Researcher: The target is an IrrE N-terminal-like domain-containing protein.

Target sequence: MAGKNRVTLRAHAEQLLPLLRQEGCYNTGRGPDFLNTTHLLENVLQRAGYSFHPDDSGSLQQTVAFAVPEQKLIVIREDIYDALLDDDPFARYTVVHEFSHIFLQHAVTLHRNAILGDHHWWEDSEWQANNLAAEILMPVEVVRRLGGKPLLIQAACGVSSKAAGYRVDNLKREGVLSD

Starting minibinder: SKREEMKEIIRGLIQNTINVIKKTITTIKELTKAIAEGGGYSEKEMAKKKRFLPIKIGFYFDQVEFLAQLIEELKAT

Modeller: All structures and effects on binding here are computed predictions, plausible but unmeasured.

Researcher: What does I10L do in the binder's first helix?

Modeller: It underperforms the starting design in silico, so that design remains our reference. Either side chain touches target L152, and binder I9 gains contact with target L146. Isoleucine's shape may fit better, but the contacts don't explain the loss.

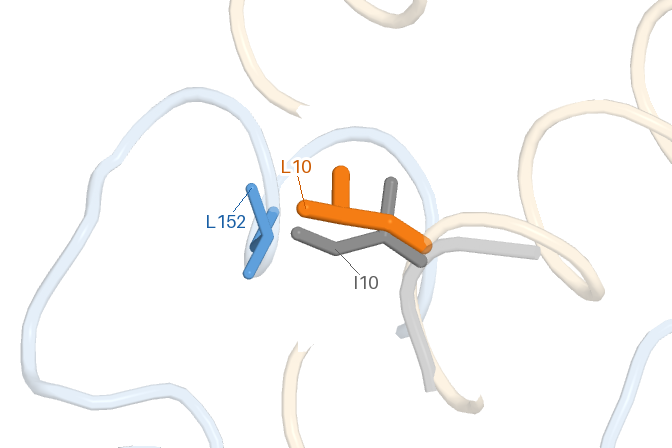
I10L beside target L152, with the old side chain gray, the new one orange and target residues blue. Only one of the repeated predictions is pictured each time, with dashes for its possible hydrogen bonds; a bond that most other predictions lack is treated as absent in the text.

Researcher: And K48Y/F66V, in the second helix?

Modeller: This mutant is about level with the reference, which stays. Binder K48 forms salt bridges with target E78 and D82; tyrosine instead touches E78 and D79 and hydrogen-bonds to D82. The smaller valine hardly reaches target L151, Q154 and A155, where binder F66 rests. New contacts elsewhere, including binder F52 with target A83 and binder F59 with target P89, may offset the losses.

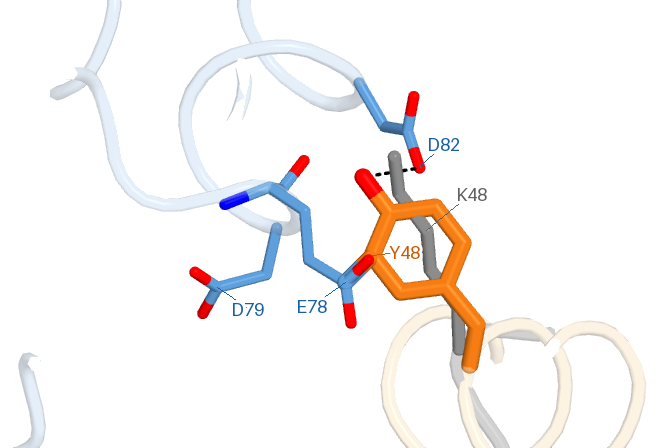
K48Y with target E78, D79 and D82, the old binder overlaid on the new pose.

Researcher: How does M6R fare?

Modeller: It underperforms by a wide margin. Binder M6, in the first helix, lies against target L146, whereas the mutant cannot be placed reliably on the target. A charged side chain probably suits that hydrophobic contact poorly.

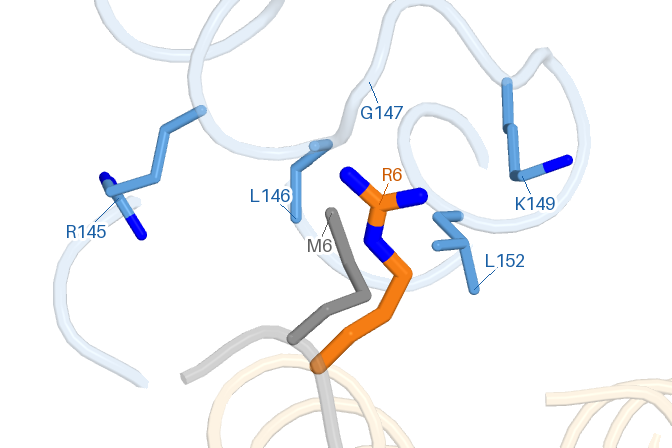
M6R with target R145, L146, G147, K149 and L152.

Researcher: What about L13I/K48Y?

Modeller: The pair underperforms. Binder L13 reaches target L152, A155 and A156, but isoleucine keeps only L152. Binder Y48 touches target D82 without lysine's salt bridges. Binder F52 also loses target D82, and binder L70 loses target A155. Isoleucine, branching near the backbone, may cover this target helix less well, though neither mutation is isolated.

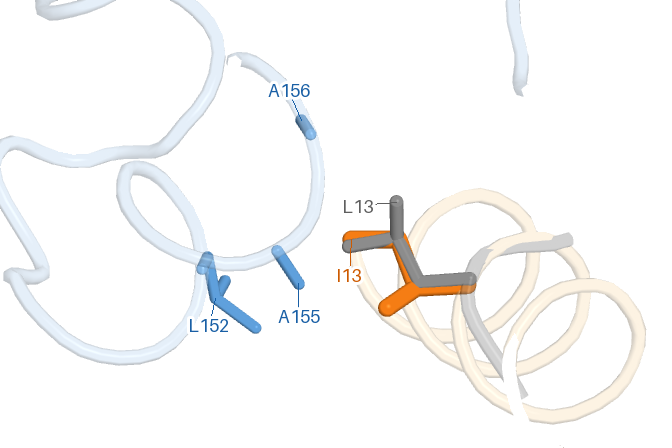
L13I with target L152, A155 and A156.

Researcher: What happens with I10F/L70F?

Modeller: It underperforms badly in silico. In the reference, binder I10 meets target L152, while binder L70 meets target L151 and A155. The mutant has no dependable bound arrangement. The rings may crowd this patch, but either could be responsible.

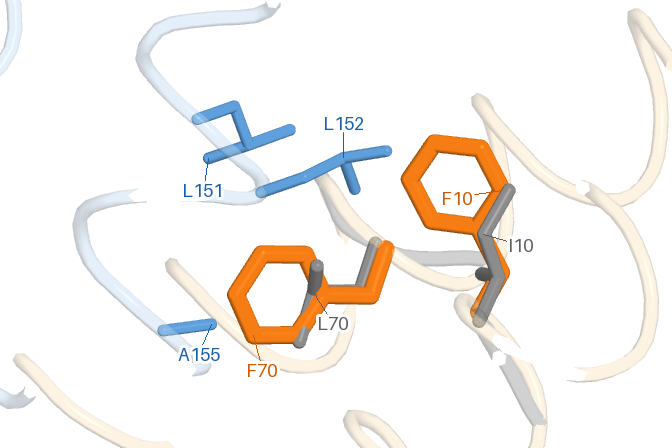
I10F/L70F overlaid on the earlier design's pose, with target L151, L152 and A155.

Researcher: And L70V alone?

Modeller: This greatly underperforms the reference, and its placement is uncertain. Valine is still hydrophobic, but may be too short to reach target L151 and A155 from the second helix as leucine does.

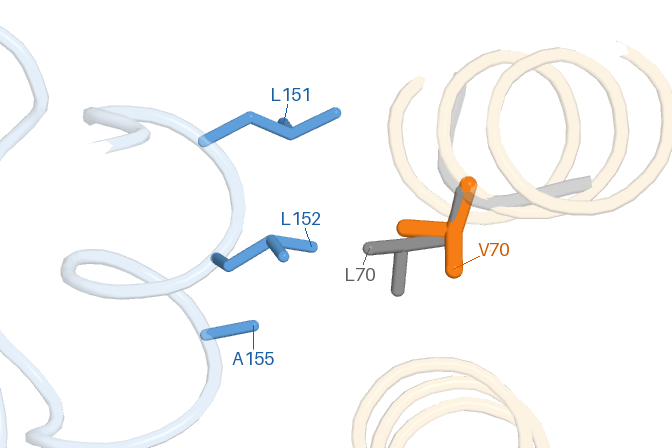
L70V superimposed on the earlier design's pose, with target L151, L152 and A155.

Researcher: What does E73Y do?

Modeller: It underperforms heavily. Binder E73, late in the second helix, forms a salt bridge with target K149. Tyrosine cannot supply that negative charge, which may be why no convincing complex emerges.

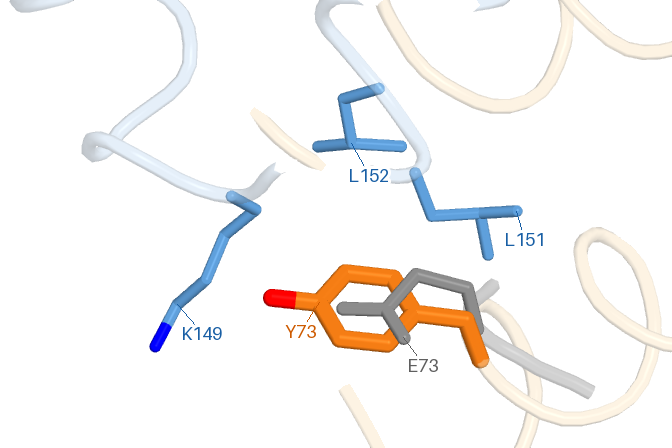
E73Y with target K149, L151 and L152.

Researcher: How about F59R?

Modeller: It outperforms the starting design in silico and becomes the reference. Binder F59, in the second helix, has no consistent target partner, whereas arginine lies against target D86 and D88 and forms salt bridges with them. Binder R51 also gains a salt bridge to target D82. A long, positive side chain appears to complement this acidic stretch.

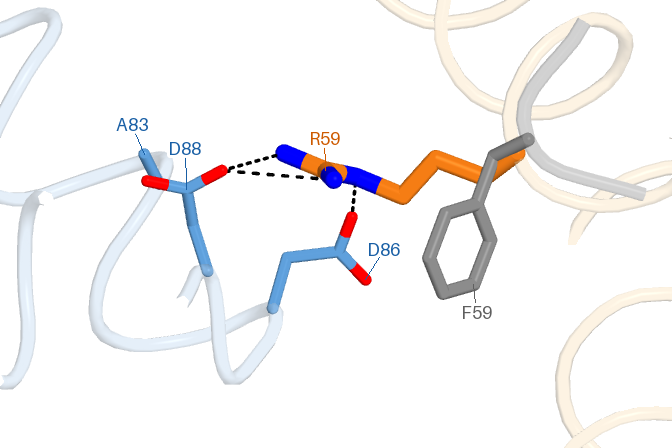
F59R with target A83, D86 and D88.

Researcher: On that background, what does L70V/T77Q give?

Modeller: A mutant that underperforms severely, with no trustworthy placement. It shortens binder L70, which meets target L151 and A155, and replaces the binder's terminal T77, which only grazes target K149. Since L70V alone does similar harm on the starting design, it is the likely cause.

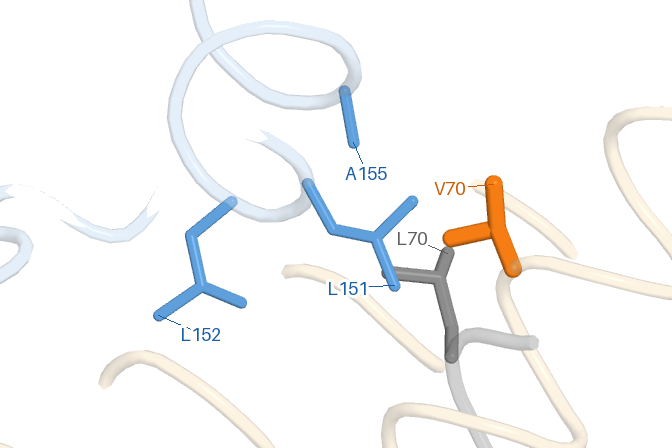
L70V with target L151, L152 and A155.

Researcher: And M6E/Q69Y?

Modeller: The reference far outperforms it. Binder M6 and Q69 contact target L146 and L151, respectively, but the mutant's contacts are too uncertain to read. As with M6R, a charge at position 6 may be unwelcome, although Q69Y could contribute.

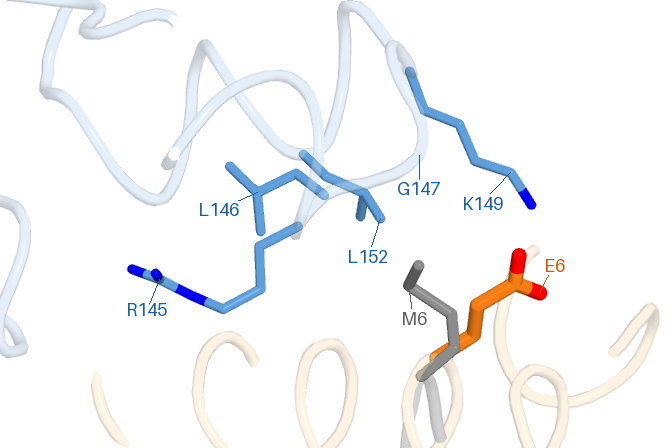
M6E overlaid on the earlier design's pose, with target R145, L146, G147, K149 and L152.

Researcher: What comes of N16I?

Modeller: Little changes in silico, so it is not adopted. Binder N16, in the first helix, rests against R30 in a target loop and hydrogen-bonds to its backbone. Isoleucine keeps the contact without the bond. Nonpolar contact with arginine's long side chain may compensate.

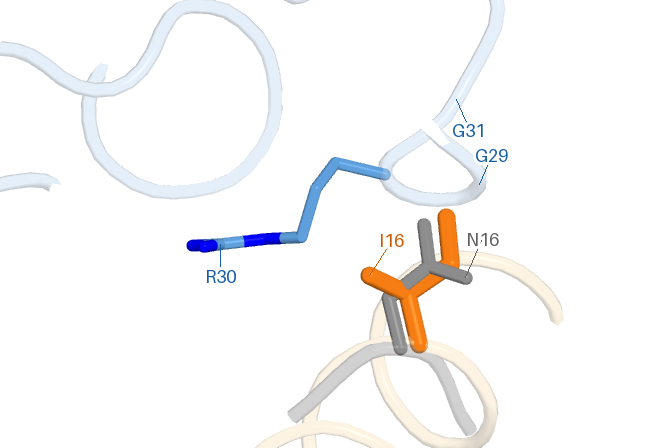
N16I with target G29, R30 and G31.

Researcher: How does K48R/F52H compare?

Modeller: It roughly ties, leaving the reference in place. Binder R48 preserves lysine's salt bridges to target E78 and D82. Binder H52 touches target D82 as phenylalanine does and adds a hydrogen bond to it, yet the pair brings no clear predicted benefit.

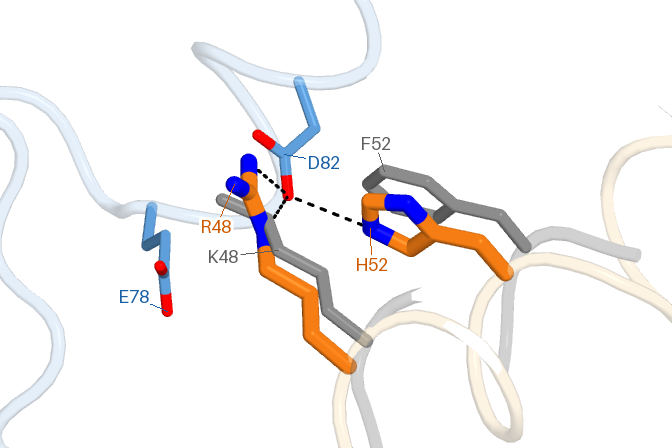
K48R/F52H with target E78 and D82.

Researcher: What about L13F/F52L?

Modeller: Together they outperform the reference, and both are carried forward. Binder F13 retains leucine's contacts with target L152, A155 and A156, while binder L52 only brushes target D82. Binder V20 loses target R30, and binder L70 loses target A155, so the contacts don't explain the gain. The ring may fill the hydrophobic patch better, but neither mutation can be credited alone.

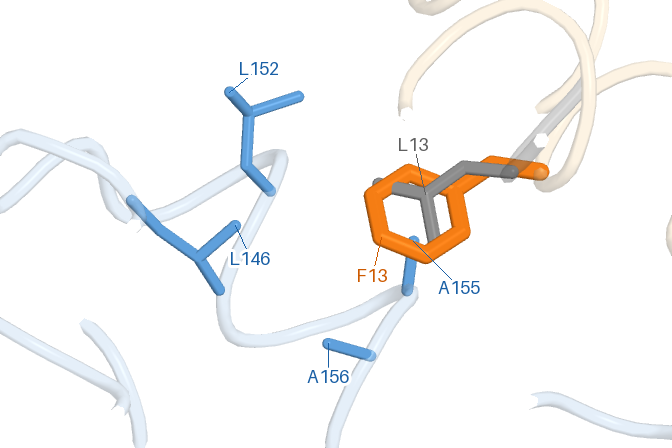
L13F with target L146, L152, A155 and A156.

Researcher: And A76S?

Modeller: It performs much like the reference and is not kept. Neither alanine nor serine, at the end of the binder's second helix, engages the target consistently, which probably explains the indifference.

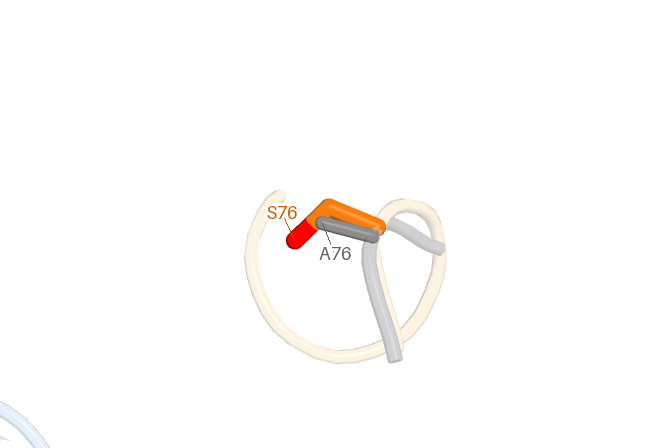
A76S, with no target residue near enough to be drawn.

Researcher: What does N16I/T27S do?

Modeller: This mutant outperforms the reference in silico and replaces it. Binder I16 again touches target R30 without the backbone hydrogen bond, and binder position 27, in the same helix, has no stable target contact before or after. Binder V20 regains target R30, and binder L52 settles against target D82. Since N16I alone is neutral on the earlier background, the gain could reflect T27S, the L13F/F52L background or their interplay with N16I.

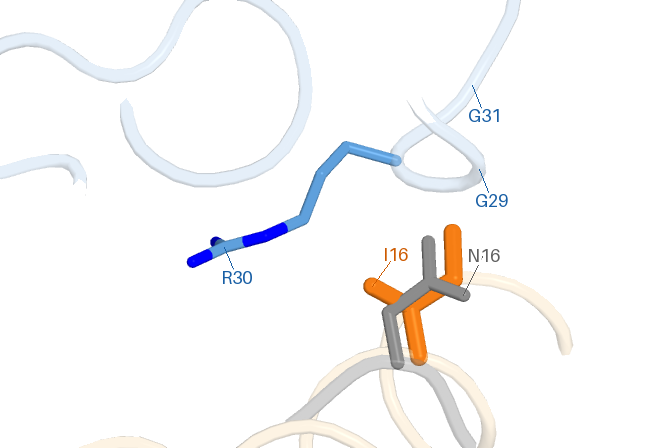
N16I beside target G29, R30 and G31.

Researcher: Which design is best overall?

Modeller: The one carrying L13F/N16I/T27S/F52L/F59R. It far outperforms the start in silico, and its interface is predicted with confidence.

Final sequence: SKREEMKEIIRGFIQITINVIKKTITSIKELTKAIAEGGGYSEKEMAKKKRLLPIKIGRYFDQVEFLAQLIEELKAT

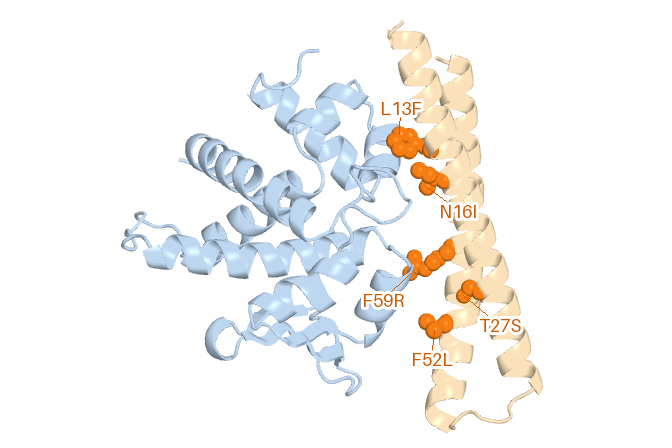
The whole final complex, with the target pale blue, the binder pale orange and side chains that differ from the start as orange spheres.

Researcher: What does this target want from a binder?

Modeller: The predictions favor well-fitted hydrophobic side chains over target L146, L151, L152, A155 and A156. Binder M6, I10, F13, F66 and L70 supply them, with Q69 alongside and a negative E73 pairing with target K149.

They also favor long, positive side chains facing the target's acids: binder K44 at target D56, binder K48 at target E78 and D82, binder R51 at target D82, binder K56 at target D86, and binder R59 at target D86 and D88. Nonpolar binder I16 and V20 sit against target R30, and binder L52 against target D82.

They disfavor arginine and possibly any charge at binder position 6, leucine at 10, valine at 70 and tyrosine in place of the acid at 73. Phenylalanines at 10 and 70 together also fare poorly, suggesting that this hydrophobic patch needs a matching shape as well as nonpolar chemistry.